# Reading an antibody interface, mutant by mutant

Our target was a tRNA-binding protein from Alphaproteobacteria: MPDFFDIELRVGEIVKAETFAEAKKPAYKLWINFGAALGIKTSSAQITSLYTTQMLIGKLVIAVTNLEPKQVGPFISEVLLLGVDGKNDGDIILIAPDDKADIGNRVH

Our starting antibody Fv, numbered sequentially along each chain, was this: VH: EVQLVQSGAEVKKPGESLKISCKGSGYSFADYKIGWVRQMPGKGLEWMGIIEVYFSRTRYSPSFQGQVTISADKSISTAYLQWSSLKASDTAMYYCARLNAEIAGFDFWGQGTLVTVSS VL: DIQMTQSPSSLSASVGDRVTITCRASQSIDSFLNWYQQKPGKAPKLLIYAASSLQSGVPSRFSGSGSGTDFTLTISSLQPEDFATYYCQQSYSTPYTFGQGTKVEVK

Every structure and outcome that follows was computed by a prediction model, and none was measured in an experiment.

## 1. Heavy D31I/K33N

The predicted effect of heavy D31I/K33N was that binding got stronger than at the start, and this mutant became the working design. In CDR-H1, D31 had lain against target M55 and shared a backbone hydrogen bond with it; isoleucine rested on target T52 and Q54 instead. Heavy K33 had bonded to the backbone of target M55 and I57, and the shorter, neutral asparagine kept the I57 bond. Nearby, heavy F55 met target M55. The changes came together, so we cannot credit either alone.

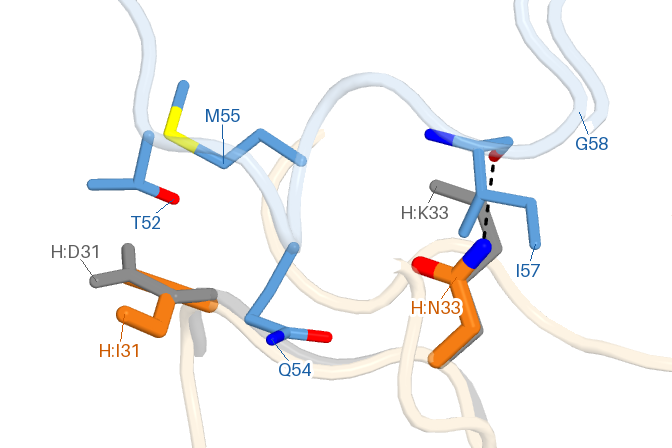
Heavy D31I/K33N beside target T52, Q54, M55 and I57, with old side chains gray, new ones orange and target residues blue. The close-ups each come from a single predicted structure, whose polar contacts are dashed; the discussion ignores those that don't recur across predictions.

## 2. Heavy A101L

The heavy A101L mutant was predicted to bind far less strongly than the working design. This CDR-H3 alanine had nestled against target Q54 and I57 while its backbone bonded to target A17 and Q54. With leucine, the antibody could not be placed reliably. Probably the larger side chain left no room for such a close approach.

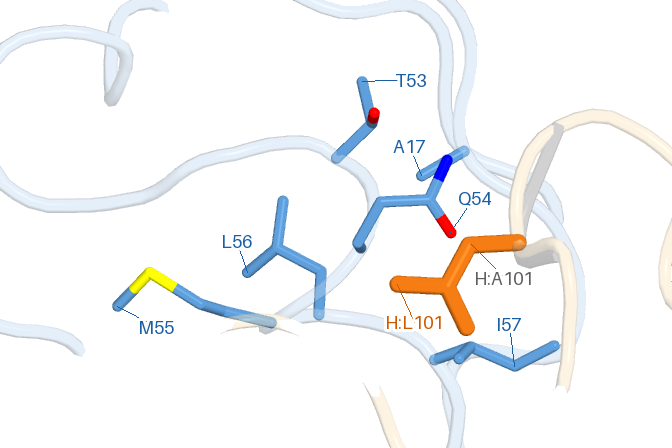
Heavy A101L, laid onto the earlier design's pose, among target A17, T53, Q54 and I57.

## 3. Heavy N33V

Heavy N33V appeared to impair modelled binding. Valine still touched target I57, but its hydrocarbon side chain could not replace asparagine's hydrogen bond to that residue's backbone. A new bond from light Y96 to target E13 did not rescue the mutant. The suggestion was that a polar contact served better here than packing alone, and N33 stayed.

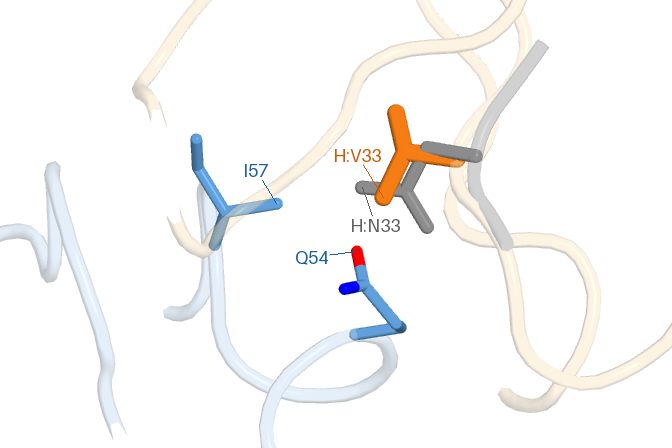
Heavy N33V next to target Q54 and I57.

## 4. Heavy N100I

For heavy N100I, the computed verdict was strongly detrimental. The CDR-H3 asparagine had hydrogen-bonded to target Q54, whereas isoleucine only grazed Q54 and I57. Heavy E102 also stopped packing against target T53, so removing the amide may have unsettled the neighbouring part of the loop too.

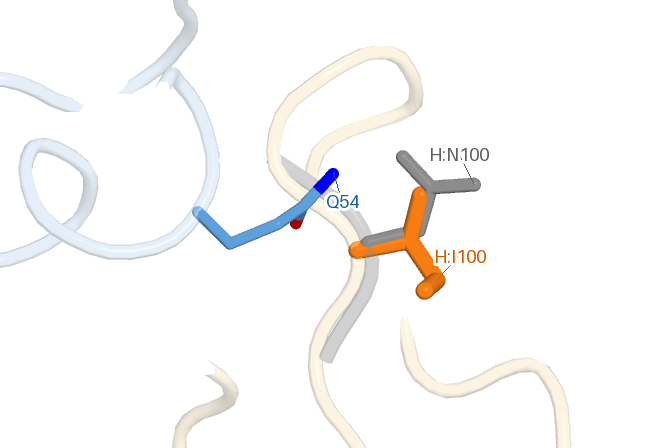
Heavy N100I beside target Q54.

## 5. Heavy L99R

Next came heavy L99R, and predicted binding worsened sharply. The leucine, in CDR-H3, had made a hydrophobic contact with target I57. The mutant gave no trustworthy complex to inspect, but we can infer that a long, charged side chain was a poor match for that nonpolar spot.

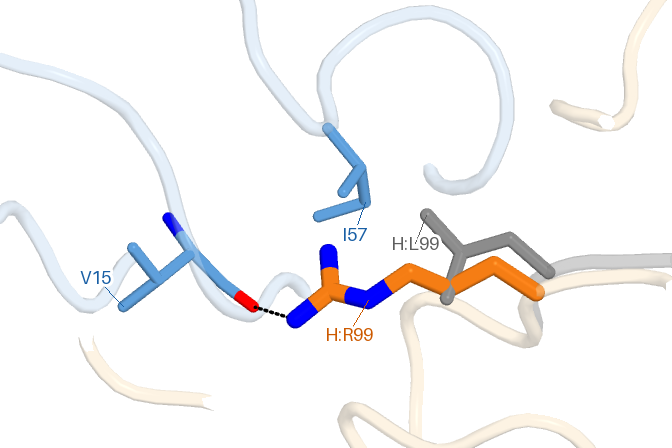
Heavy L99R with target V15 and I57.

## 6. Heavy E52S/A101T

Predicted binding strength for heavy E52S/A101T was far lower than for the working design, and the model found no dependable arrangement. E52, in CDR-H2, had only skimmed target I57, G58 and K59, while heavy A101 had fitted closely against target Q54 and I57. Crowding by the branched threonine would echo the leucine result, although the serine may have contributed.

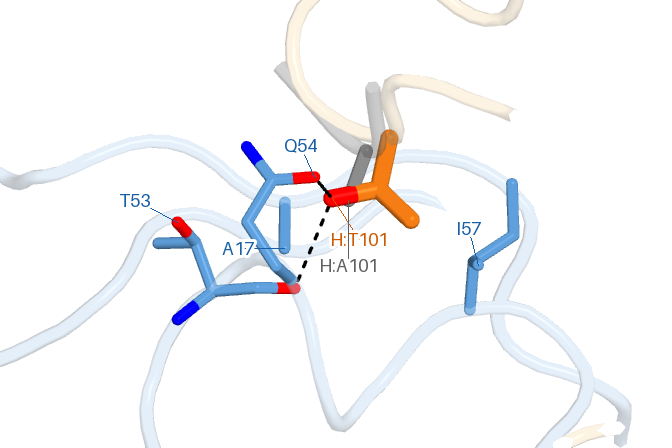
Heavy A101T among target A17, T53, Q54 and I57.

## 7. Light S91D

The expected effect of light S91D was weaker binding. Both serine and aspartate at this CDR-L3 position made only glancing contact with target V15. Elsewhere, heavy A104 gained contact with target K16, and heavy R59 lost it with target G58. These shifts did not clearly explain the decline.

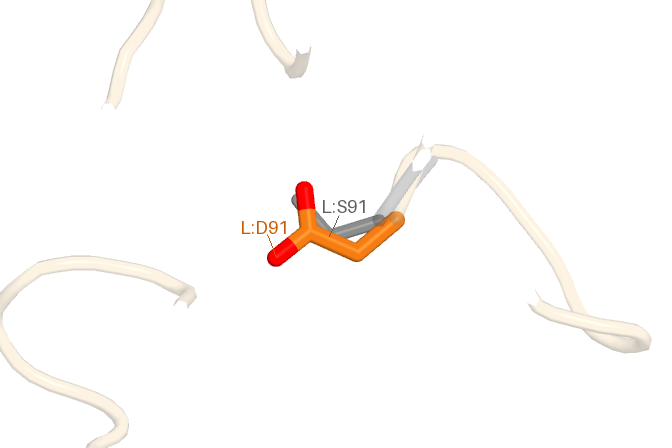
Light S91D, with no target residue close enough to be drawn.

## 8. Heavy E52D

In the model, the heavy E52D mutant seemed to bind about as strongly as the working design. Glutamate had brushed target I57, G58 and K59, and the shorter aspartate brushed target M55. Neither acid engaged the surface properly, which may be why length mattered so little. The change was not kept.

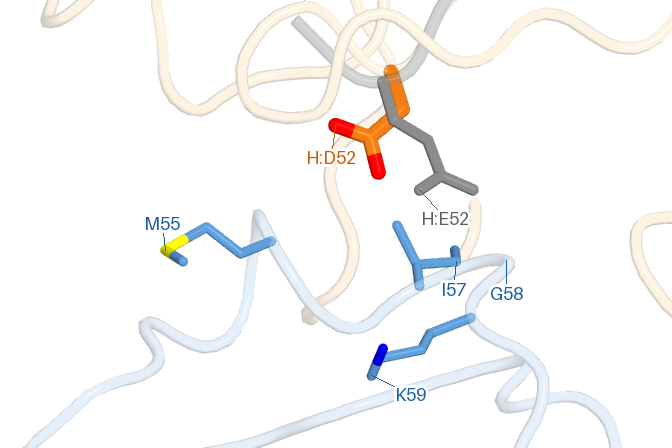
Heavy E52D near target M55, I57, G58 and K59.

## 9. Heavy A101G

Heavy A101G appeared to weaken predicted binding. Glycine made a backbone hydrogen bond to target T53, but gave up alanine's bonds to target A17 and Q54 and its packing against Q54 and I57. Recall that leucine had also fared badly. Alanine's methyl group was plausibly just large enough to fill the space and steady the loop.

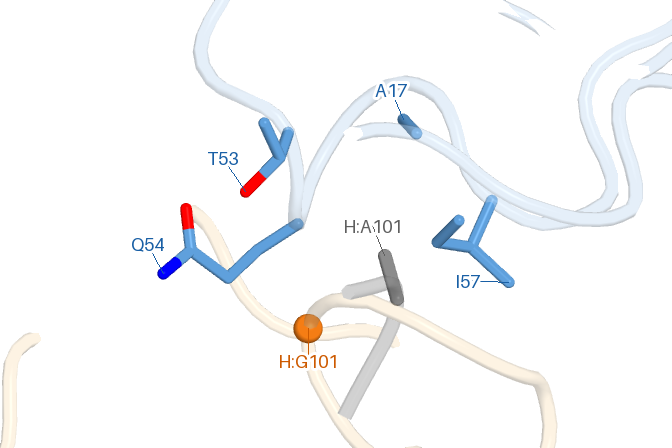
Heavy A101G with target A17, T53, Q54 and I57.

## 10. Heavy Y32R

The computed verdict on heavy Y32R was a large loss. The CDR-H1 tyrosine had leaned on target Q54; arginine did so too and even added a hydrogen bond. Farther away, heavy R59 left target G58, and light Y92 lost its backbone bond to target N33. The local contacts did not account for so large a drop, though a flexible cation may have been a poor substitute for a rigid ring.

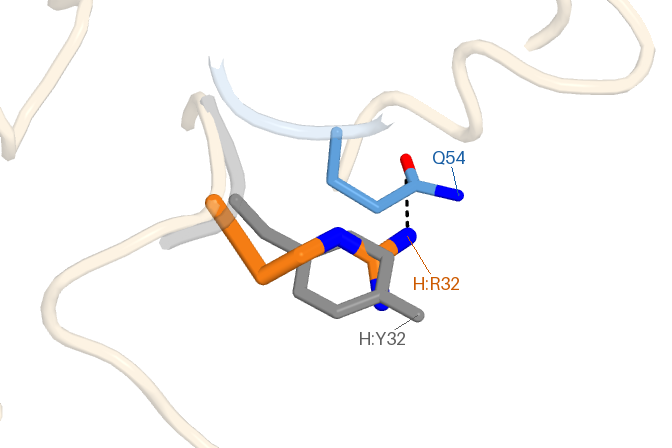
Heavy Y32R next to target Q54.

## 11. Heavy Y54Q/N100S

With heavy Y54Q/N100S, modelled binding worsened greatly. In CDR-H2, glutamine preserved tyrosine's contact with target M55. Serine at heavy position 100, however, lost the hydrogen bond to target Q54, and heavy E102 bonded to that residue while giving up its packing against target T53. The resemblance to N100I pointed toward the serine, without clearing Y54Q.

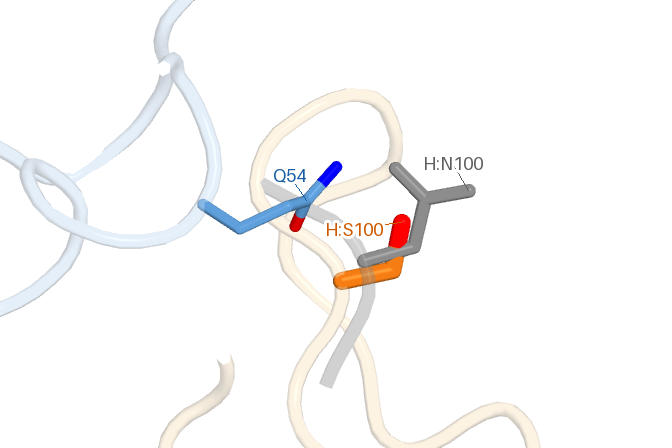
Heavy N100S beside target Q54.

## 12. Heavy E52N

Predicted binding strength for heavy E52N was higher, and this mutant became the working design. Where glutamate had hardly reached the target, asparagine hydrogen-bonded to the backbone of target M55 and I57. Along the same loop, heavy F55 gained contact with target K59, while heavy R57 moved its salt bridge from target D99 to E13 and settled against L60.

Compare aspartate, which was nearly the same size and had made no difference. An amide can donate hydrogen bonds to backbone carbonyls and a carboxylate cannot, which probably explained the gain.

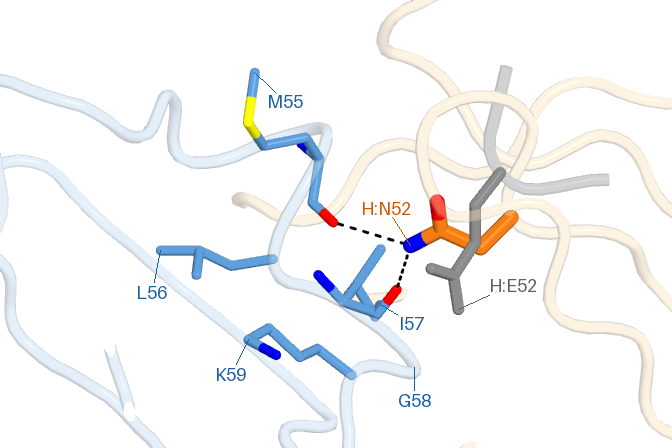
Heavy E52N alongside target M55, I57, G58 and K59.

## 13. Heavy F55S/light S91K

The predicted effect of heavy F55S/light S91K was much weaker binding. The CDR-H2 phenylalanine had covered target Y51, M55 and K59, and serine held none of those contacts. Heavy I31 also lost a backbone bond to target M55 that the working design had by then. The light-chain lysine reached the backbone of target V15, which S91 had merely grazed. Losing the ring seemed the likelier cause, but it was not tested alone.

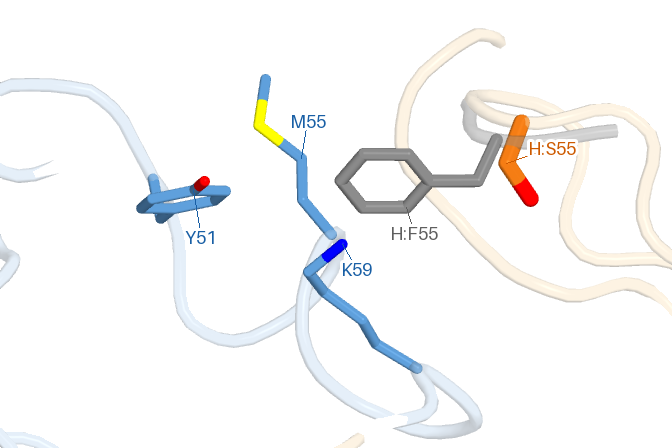
Heavy F55S with target Y51, M55 and K59.

## 14. Heavy L99E/A104L

The heavy L99E/A104L mutant was expected to bind far less strongly than the working design. Glutamate largely let go of target I57, while the new leucine touched it and retained alanine's contact with target K16. Between them in CDR-H3, A101 lost its backbone bond to target A17, and E102 its packing against target E18 and T53. Charge at heavy position 99 was again a suspect, though bulk at 104 could also have displaced the loop.

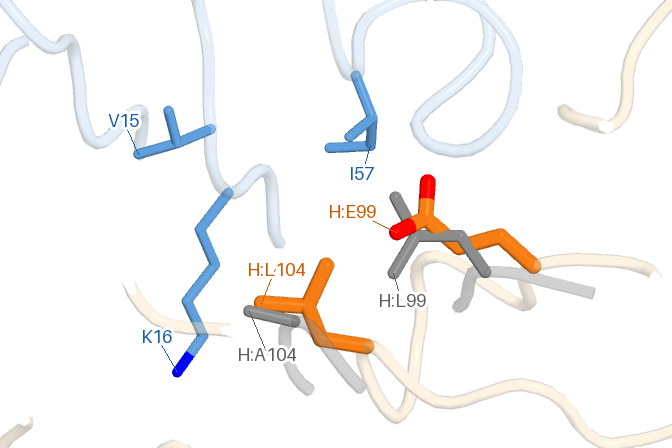
Heavy L99E/A104L near target V15, K16 and I57.

## 15. Heavy N33K/R57S

Heavy N33K/R57S appeared to impair computed binding severely. R57, in CDR-H2, had formed a salt bridge with target E13, bonded to the G58 backbone and lain against L60 and D99; serine made no lasting contact. The restored lysine bonded to the backbone of target Q54 and I57, but heavy I31 and N52 lost their bonds to target M55. Either change could have done the damage.

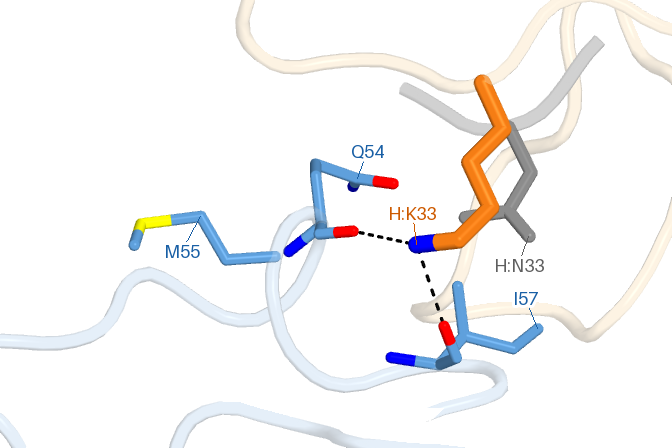
Heavy N33K beside target Q54, M55 and I57.

## 16. Heavy E102L/light S93D

For heavy E102L/light S93D, the predicted verdict was detrimental. The CDR-H3 glutamate had rested against target E18 and T53 and hydrogen-bonded to T53, whereas leucine made only faint contacts. In CDR-L3, aspartate turned a marginal contact with target N33 into a hydrogen bond. One reading was that the heavy-chain loss outweighed this addition.

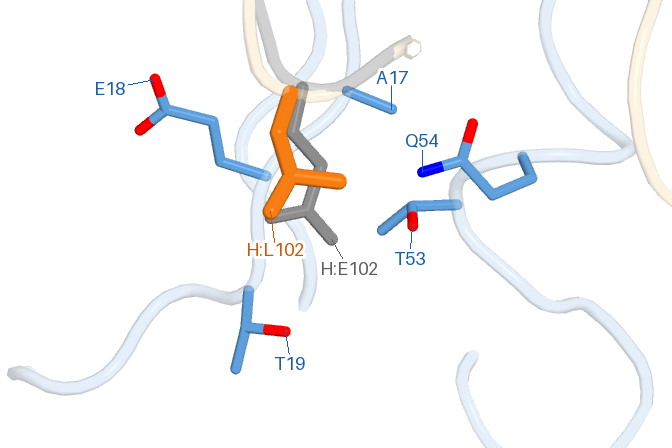
Heavy E102L among target A17, E18, T53 and Q54.

## 17. Heavy F106L

With heavy F106L, predicted binding held about level. Neither side chain at this CDR-H3 position touched the target consistently, and leucine presumably filled the same hydrophobic role within the antibody. The working design kept phenylalanine.

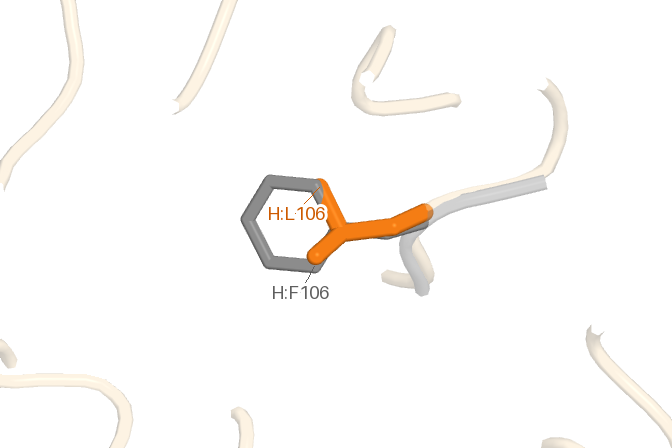
Heavy F106L, with no target residue near enough to be shown.

## 18. Heavy I31D/T58I

Modelled binding strength for heavy I31D/T58I was higher than for the working design, and both changes were kept. Isoleucine at heavy position 31 had touched target T52, Q54 and M55. The returning aspartate retained the packing and backbone bond with M55 and added a hydrogen bond to T52. Heavy position 58, in CDR-H2, had no stable target contact before or after. The new bond was a tempting explanation, but T58I could have acted indirectly through the loop.

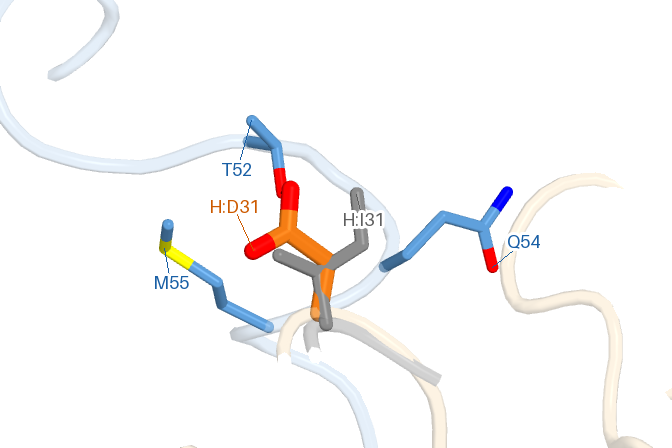
Heavy I31D next to target T52, Q54 and M55.

## The resulting design and the target's preferences

That last mutant was the best overall, and was predicted to bind far more strongly than the start. Its net changes were heavy K33N/E52N/T58I: VH: EVQLVQSGAEVKKPGESLKISCKGSGYSFADYNIGWVRQMPGKGLEWMGIINVYFSRIRYSPSFQGQVTISADKSISTAYLQWSSLKASDTAMYYCARLNAEIAGFDFWGQGTLVTVSS VL: DIQMTQSPSSLSASVGDRVTITCRASQSIDSFLNWYQQKPGKAPKLLIYAASSLQSGVPSRFSGSGSGTDFTLTISSLQPEDFATYYCQQSYSTPYTFGQGTKVEVK

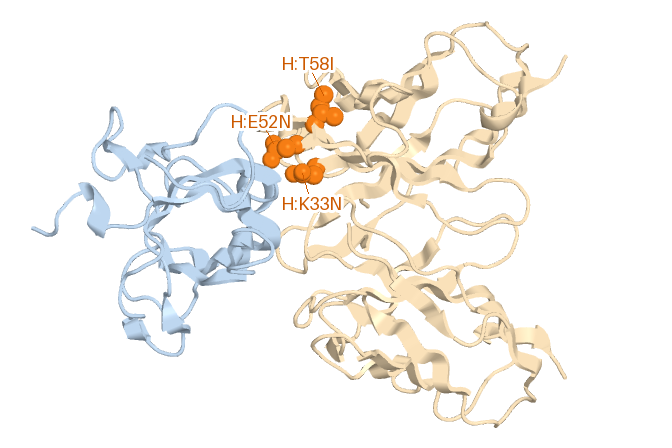
The whole final complex, with the target pale blue, the antibody pale orange and side chains that differ from the start as orange spheres.

So what did this target want? The predictions favored short, neutral hydrogen-bond donors facing the backbone of target M55 and I57, supplied by heavy N33 and N52. Around them, the best design set aromatic heavy Y32 against target Q54 and heavy F55 across target Y51, M55 and K59. Heavy D31 bonded to target T52, and the positive heavy R57 and R59 paired with target E13.

In CDR-H3, the predictions favored hydrophobic L99 against target I57, the N100 amide at target Q54, and alanine at 101, where the backbone met target A17. More tentatively, they favored a polar partner, heavy E102, for target T53. Light F32 and Y92 covered the patch around target I40, but were never varied.

The predictions argued against charge at heavy 99, growing or shrinking heavy 101, hydrophobic replacements at heavy 33 or 100, arginine at heavy 32 and aspartate at light 91. An extra hydrogen bond was no guarantee of stronger predicted binding; the clearest gain came when an amide reached the target's backbone and the central packing stayed in place.